Design review of a nanobody against a Methylobacterium FixH family protein

The binder covers a patch of beta strands and adjoining loops on a FixH family protein from Methylobacterium, whose sequence here may be a single domain. The patch mixes hydrophobic side chains with a lysine and an arginine, beside a proline-rich loop. All structures and outcomes below are computed predictions, not laboratory measurements.

Target sequence: MGTGVALASSFSRGSSDPYAFELVEREVKQGYGTTILVRLVDERTGKVVPDAVLFISRIDMSPHGMAAMTAPLELQADTMPGYYRFETDLSMEGAWALTLAAKIPGHPNPIQRRLVLQAVP

Starting nanobody: QVQLQESGGGLVQPGGSLRLSCAASGDSFSIYAMGWYRQAPGHQRELVAVKANERRSAYTESVKGRFTISRDNARKMVYLQMNSLKPEDTAVYYCNADIVDFSDGDDELPDYWGQGTQVTVSS

A model of the two together, with the target as the first chain:
């Protein structure tokens, strides 16, 4: 795991979809203006999925039992197909859960995945 | 909640055009990612086009350059302009809405579907 693009676990109940969101880095800086970069991959091929459209993005401290502790997420202009860059403000160190959902053209159903990242000094 | 009703389907010759409309009723239309799916007999349903907001859209490869999705939040309408239609575009087309606003603790979010409108491309 994690030689330049960190692979993160994603959890999806009842899904047989071959798609996974992956954090590029699992550790990010605690503070204002923090960048989170995620990519969507087809696990069958290892290749990015270039044309999916996100419609849910949420980050919260549910891993610490503080699901009401959320942060703003602002999706930035996409400069690489299949990558999603967010600006956020992470007020506390610790684990944050990032929940993402997307529609994938040609696919019968949307996908939803949950990723955990670490906010560090 | 939203209720969706499609219109604009019909029989058309190859190379022709149709414009599908999807009227939404209910509140909070702007908080939905809108999509058009299609299903031909004996095939799995597939996402044809999605419009998450005024700027972000995507299309399945077989319709790129021929179909255009658009939305009008003020009128609560979603459209699919279908040009250069081919026999393989024959299907029932469904309007779909997924909510973009996420409440904590909910692992499944509701999605909404219209009843469908038939598009038949045949000479």
């Amino acid at each position: 795991m994690g030689t330049g693009v960190a692979l993160a676990s994603s959890f999806s109940r009842g899904s047989s979809d071959p798609y996974a969101f992956e954090l590029v880095e699992r550790e990010v800086k605690q503070g204002y203006g923090t960048t989170i970069l995620v990519r969507l991959v087809d696990e069958r091929t290892g290749k990015v999925v270039p044309d999916a459209v996100l419609f849910i993005s949420r980050i919260d401290m549910s891993p610490h039992g503080m699901a009401a502790m959320t942060a703003p997420l602002e999706l930035q202009a996409d400069t690489m197909p299949g990558y999603y860059r967010f600006e956020t403000d992470l007020s506390m160190e610790g684990a944050w859960a990032l929940t993402l959902a997307a529609k994938i053209p040609g696919h019968p159903n949307p996908i939803q995945r949950r990723l955990v990242l670490q906010a560090v000094p | 909640q939203v209720q969706l009703q499609e219109s604009g389907g019909g029989l058309v010759q190859p190379g022709g055009s149709l414009r599908l409309s999807c009227a939404a009723s209910g509140d909070s239309f702007s908080i939905y990612a809108m999509g058009w799916y299609r299903q031909a007999p004996g095939h799995q349903r597939e996402l044809v086009a999605v419009k998450a907001n005024e700027r972000r859209s995507a299309y399945t490869e077989s319709v790129k350059g021929r179909f255009t999705i658009s939305r009008d939040n003020a009128r609560k309408m979603v459209y699919l302009q279908m040009n250069s239609l081919k026999p393989e575009d024959t299907a029932v087309y469904y309007c779909n809405a997924d909510i973009v606003d996420f409440s904590d603790g909910d692992d499944e979010l509701p999605d909404y579907w219209g009843q469908g409108t038939q598009v038949t491309v045949s000479s």

Numbering is sequential along each chain and follows no antibody scheme. At the start, binder framework residues, including Tyr37, Arg45 and Leu47, lie against the target loop from Ile104 to Asn109. CDR2 meets target Val53 and its neighbors, while CDR3 crosses target Phe55, Ile56, Arg58 and Lys103. Each step makes substitutions in the running best and is compared with it.

Step 1. I99T replaces a CDR3 isoleucine that only grazes target Phe55 and Ile56. Predicted affinity increases, and the variant becomes the running best. Binder Thr99 grazes the same residues, and binder Asp104 now sits near the like-charged target Asp60. These contacts do not explain the gain, though a polar side chain may suit a position so little engaged with the target.

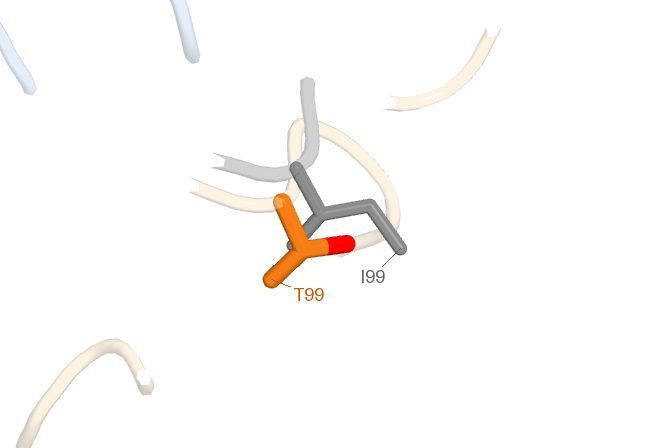
Close-up of I99T, with the old side chain gray and the new one orange; target residues, blue in these close-ups, are too distant to be drawn here. Here and below, any dashes link polar atoms that lie close in one sampled model; some don't hold up in repeat predictions, and the text doesn't count them.

Step 2. R56L+N96D+D104G alters CDR2 and CDR3. Binder Arg56 hydrogen-bonds to the backbone of target Leu54, Asn96 hydrogen-bonds to target Lys103, and Asp104 rests on target Ala67 near Asp60. The combination is predicted to weaken binding and is dropped. Leu56 packs against target Val53, Asp96 forms a salt bridge with Lys103, and Gly104 only skims target Arg58 and Asp60. Binder Glu108 also reaches target Ser10. The lost hydrogen bond and Ala67 contact may outweigh the new charge pair, but the effects cannot be separated.

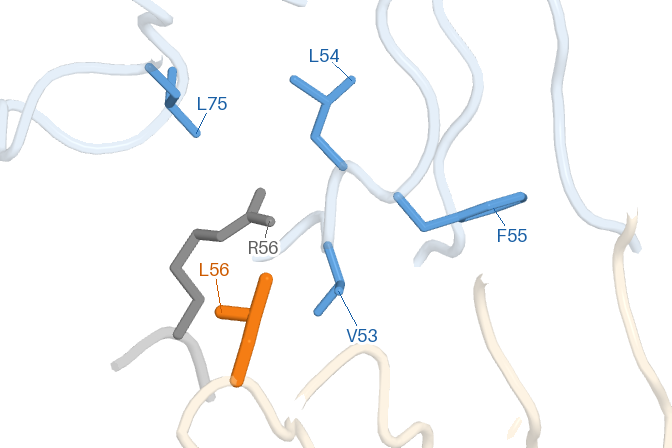
R56L with target Val53, Leu54, Phe55 and Leu75.

Step 3. N96Y+F102L+L109Y falls entirely in CDR3. Binder Asn96 bonds to target Lys103, Phe102 lies against target Ile56, Arg58 and Thr99, and Leu109 contacts Ile56. Predicted affinity decreases sharply. The variant has no reliable docked arrangement, so its contacts are unknown. The bulky tyrosines could crowd the interface, although no single substitution can be blamed.

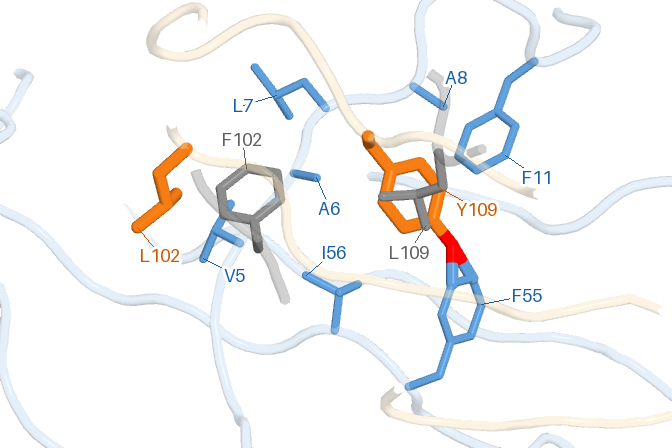
L109Y and F102L with target Val5 to Ala8, Phe11, Phe55 and Ile56.

Step 4. D98T changes a CDR3 aspartate that packs against target Phe55 and Lys103 and forms a salt bridge with the lysine. It is predicted to be strongly deleterious. Thr98 still meets Phe55 but offers Lys103 only a neutral hydrogen bond. The binder shifts, bringing its Val100 onto target Ile56 and drawing its Asp104 away from target Ala67 and Asp60. The charge pair with Lys103 probably helps hold CDR3 in place.

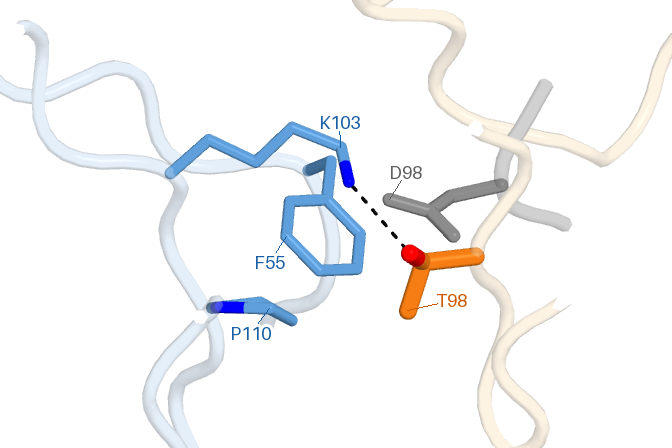
D98T with target Phe55, Lys103 and Pro110.

Step 5. D98F puts an aromatic ring in place of the same aspartate, next to target Phe55 and Lys103. This is predicted to weaken binding severely, and no dependable binding mode emerges. Phenylalanine can form neither a salt bridge nor a side-chain hydrogen bond with the lysine, and any packing against Phe55 apparently fails to compensate.

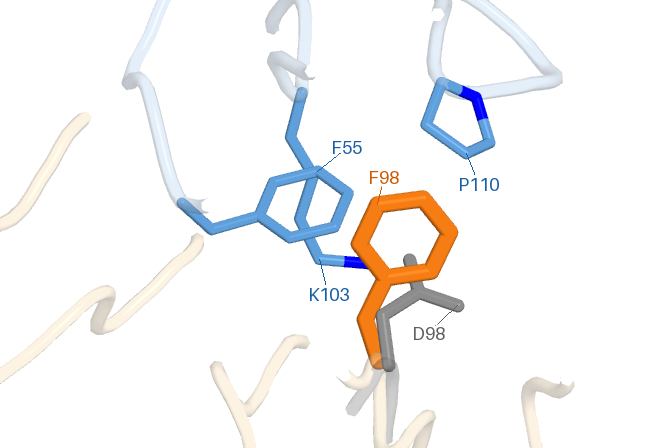
D98F overlaid on the earlier design's pose, with target Phe55, Lys103 and Pro110.

Step 6. F102I exchanges the CDR3 ring that covers target Ile56, Arg58 and Thr99 for a branched aliphatic side chain. The substitution is predicted to be neutral, and the running best keeps Phe102. Ile102 covers the same residues and makes a backbone hydrogen bond to Arg58. This site seems to accept hydrophobic packing without needing a ring.

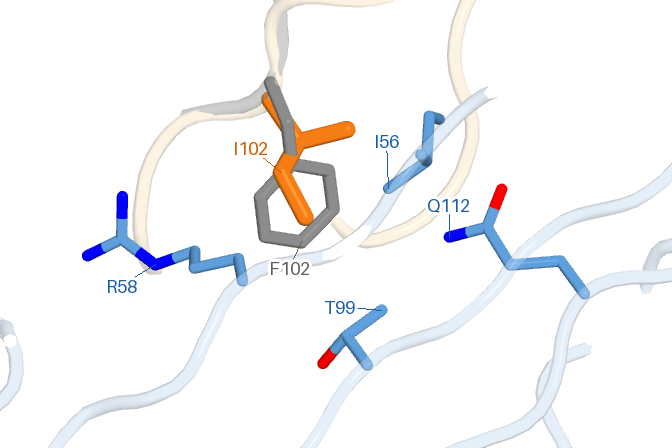
F102I with target Ile56, Arg58, Thr99 and Gln112.

Step 7. S57G removes the side chain of a CDR2 serine that has only a marginal contact with target Val53. Predicted affinity decreases steeply, and the variant cannot be placed on the target with confidence. So faint a contact does not account for the result. Glycine may loosen the backbone around CDR2.

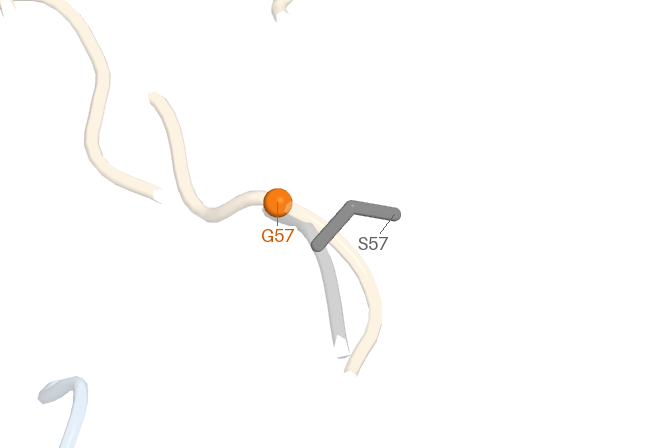
S57G, with no target residue near enough to be drawn.

Step 8. V50A+D98E+F102W changes binder Val50, a CDR2 residue against target Val53 and Lys103, along with the salt-bridging Asp98 and Phe102 over target Ile56, Arg58 and Thr99. The set is predicted to be deleterious. Ala50 keeps its partners, and Glu98 retains the salt bridge while also reaching target Pro110. Trp102 contacts Ile56 and Thr99 but no longer Arg58, and binder Asp104 leaves target Asp60. Thinner packing at position 50, a longer acid or the lost Arg58 contact could each contribute.

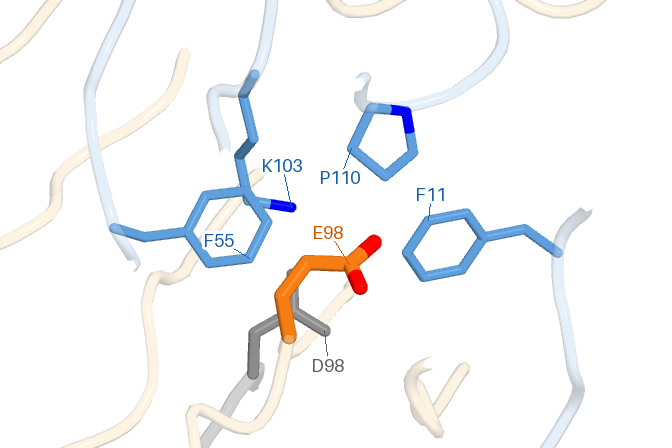
D98E with target Phe11, Phe55, Lys103 and Pro110.

Step 9. A52S+F102G+D106E pairs a change at the well-packed binder Phe102 with peripheral ones: CDR2 Ala52 brushes target Val53 and Leu54, and CDR3 Asp106 brushes target Gln112. Predicted affinity decreases. Ser52 and Glu106 remain peripheral, while Gly102 hardly reaches target Ile56. Binder Arg56 trades its bond to target Leu54 for packing on Leu75, and Asp104 withdraws from target Ala67 and Asp60. Stripping the side chain from position 102 is the likeliest cause, though it is not tested alone.

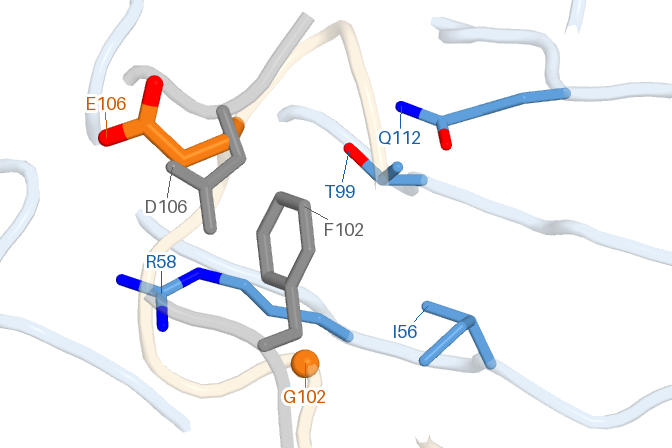
F102G and D106E with target Ile56, Arg58, Thr99 and Gln112.

Step 10. S103Y enlarges a CDR3 serine that lightly touches target Arg58. Predicted affinity is essentially unchanged, and the tyrosine is not carried forward. It finds no consistent partner on the target, which suggests that the ring stays outside the interface.

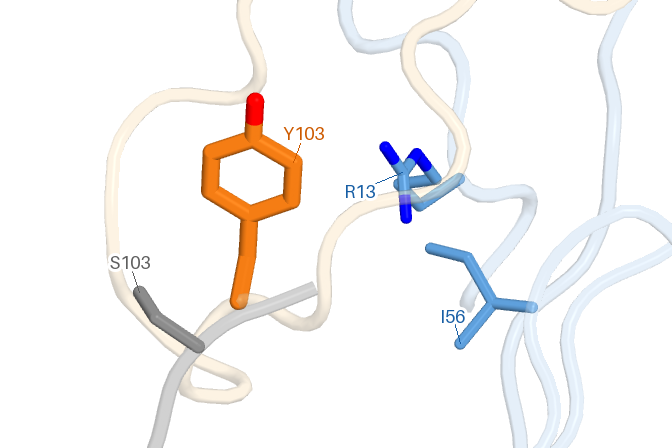
S103Y with the old binder overlaid on the new pose, near target Arg13 and Ile56.

Step 11. D98F+V100L+F102Y alters the CDR3 stretch that crosses the target's strands. Binder Asp98 pairs with target Lys103, Val100 sits on target Phe55, and Phe102 covers target Ile56, Arg58 and Thr99. Together they are predicted to weaken binding greatly, leaving no credible model of the complex. D98F does the same alone in step 5, so little can be learned about the other substitutions.

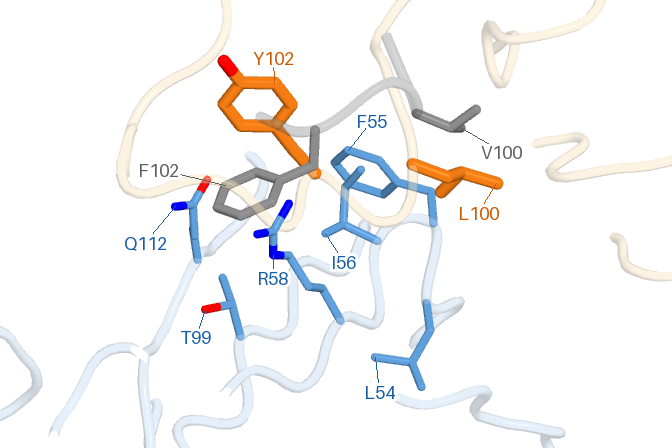
F102Y and V100L overlaid on the earlier design's pose, with target Leu54, Phe55, Ile56, Arg58, Thr99 and Gln112.

Step 12. V50L lengthens the CDR2 side chain that rests on target Val53 and Lys103. It is predicted to be deleterious. Leu50 keeps both partners, but nearby binder Leu47 loses its packing on target Ile104, and binder Asp104 moves away from target Asp60. The extra bulk may disturb the framework's fit against the target loop.

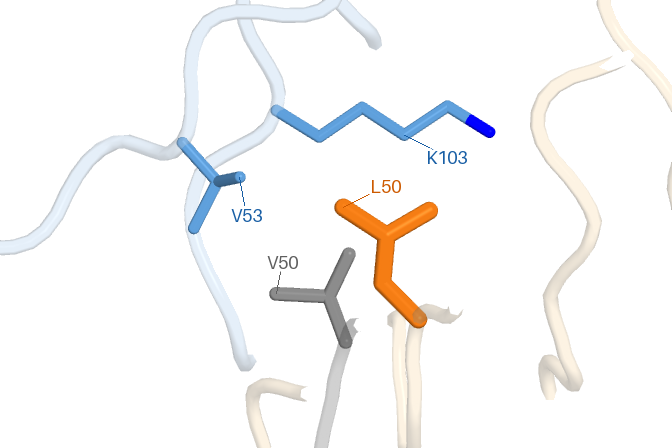
V50L with target Val53 and Lys103.

Step 13. S103T adds a methyl group to the CDR3 serine at the edge of target Arg58. The change is predicted to be neutral and is not kept. Thr103 touches Arg58 just as lightly. Taken with step 10, this suggests that the position contributes little to the interface.

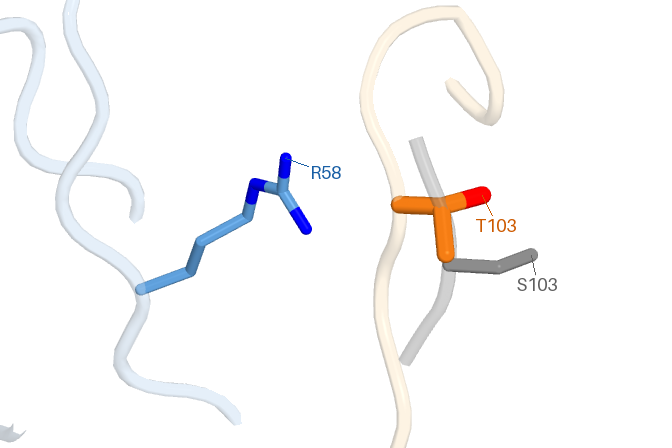
S103T with target Arg58.

Step 14. R56N+D98F+T99P replaces binder Arg56, which bonds to the backbone of target Leu54, Asp98, which pairs with target Lys103, and Thr99, which skims target Phe55 and Ile56. Predicted affinity decreases drastically, and the binder's placement is too uncertain for contacts to be read. Proline could distort CDR3, but D98F is sufficient for such a result.

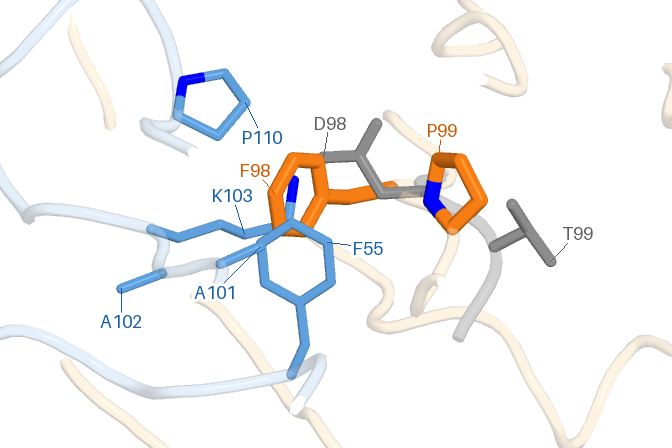
D98F and T99P overlaid on the earlier design's pose, with target Phe55, Ala101, Ala102, Lys103 and Pro110.

Step 15. F102L+D107E+L109S lies within CDR3. Binder Phe102 covers target Ile56, Arg58 and Thr99, Asp107 grazes target Gln112, and Leu109 packs against Ile56. The combination is predicted to strengthen binding and becomes the running best. Leu102 preserves the packing and makes a backbone hydrogen bond to Arg58, while Glu107 makes one to Gln112. Ser109 only brushes target Arg13, Phe55, Ile56 and Gln112. Binder Asp104 is no longer near target Asp60, although that also happens in variants predicted to bind more weakly. Smaller side chains may let CDR3 settle into better polar contacts, but no one substitution can be credited. The presence of F102L here points toward the tyrosines as the trouble in step 3.

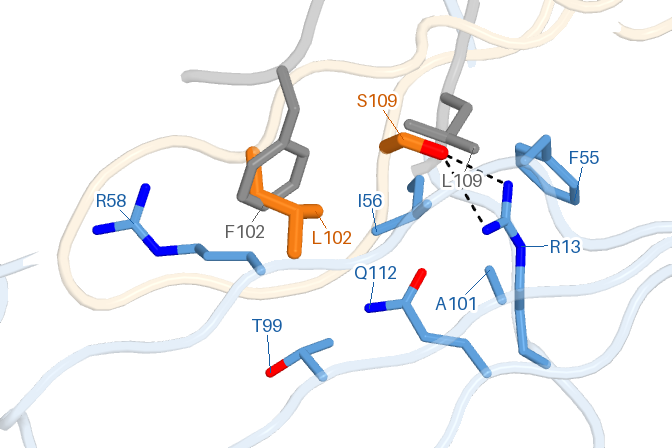
F102L and L109S with target Arg13, Phe55, Ile56, Arg58, Thr99, Ala101 and Gln112.

The best design overall carries I99T+F102L+D107E+L109S. It is predicted to bind much more strongly than the starting nanobody, with moderate confidence in the modelled interface. In that model, binder Asp98 forms salt bridges with target Arg13 and Lys103, binder Asp104 pairs with target Arg58, and binder Asp111 hydrogen-bonds to target Ser9.

Final sequence: QVQLQESGGGLVQPGGSLRLSCAASGDSFSIYAMGWYRQAPGHQRELVAVKANERRSAYTESVKGRFTISRDNARKMVYLQMNSLKPEDTAVYYCNADTVDLSDGDEESPDYWGQGTQVTVSS

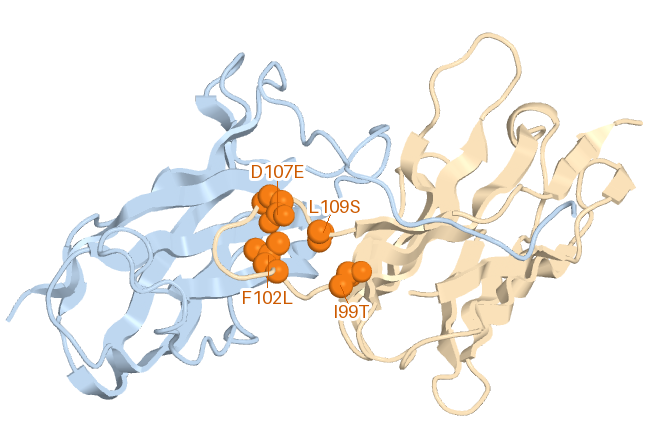
The whole final complex, with the target pale blue, the binder pale orange and the side chains that differ from the start as orange spheres.

The predictions favor a binder that answers target Lys103 with an acid at position 98, supported by a hydrogen bond from binder Asn96. Aspartate is the best-supported choice, since glutamate appears only in a combination predicted to be deleterious. Binder position 102 suits a hydrophobic side chain over target Ile56, Arg58 and Thr99, and phenylalanine, isoleucine and leucine all fit. Valine is favored at binder position 50, serine at 57 and threonine over isoleucine at 99, while position 103 is tolerant. Glu107 and Ser109 are supported only as a set with Leu102. Binder Ala33 and Val100 on target Phe55, and the framework contacts of Arg45 and Leu47 with the proline-rich loop, persist in the final model, although none is tested alone. The predictions argue against removing the charge at 98, placing glycine at 57 or leucine at 50, and, less certainly, against glycine or tryptophan at 102 and tyrosines at 96 and 109.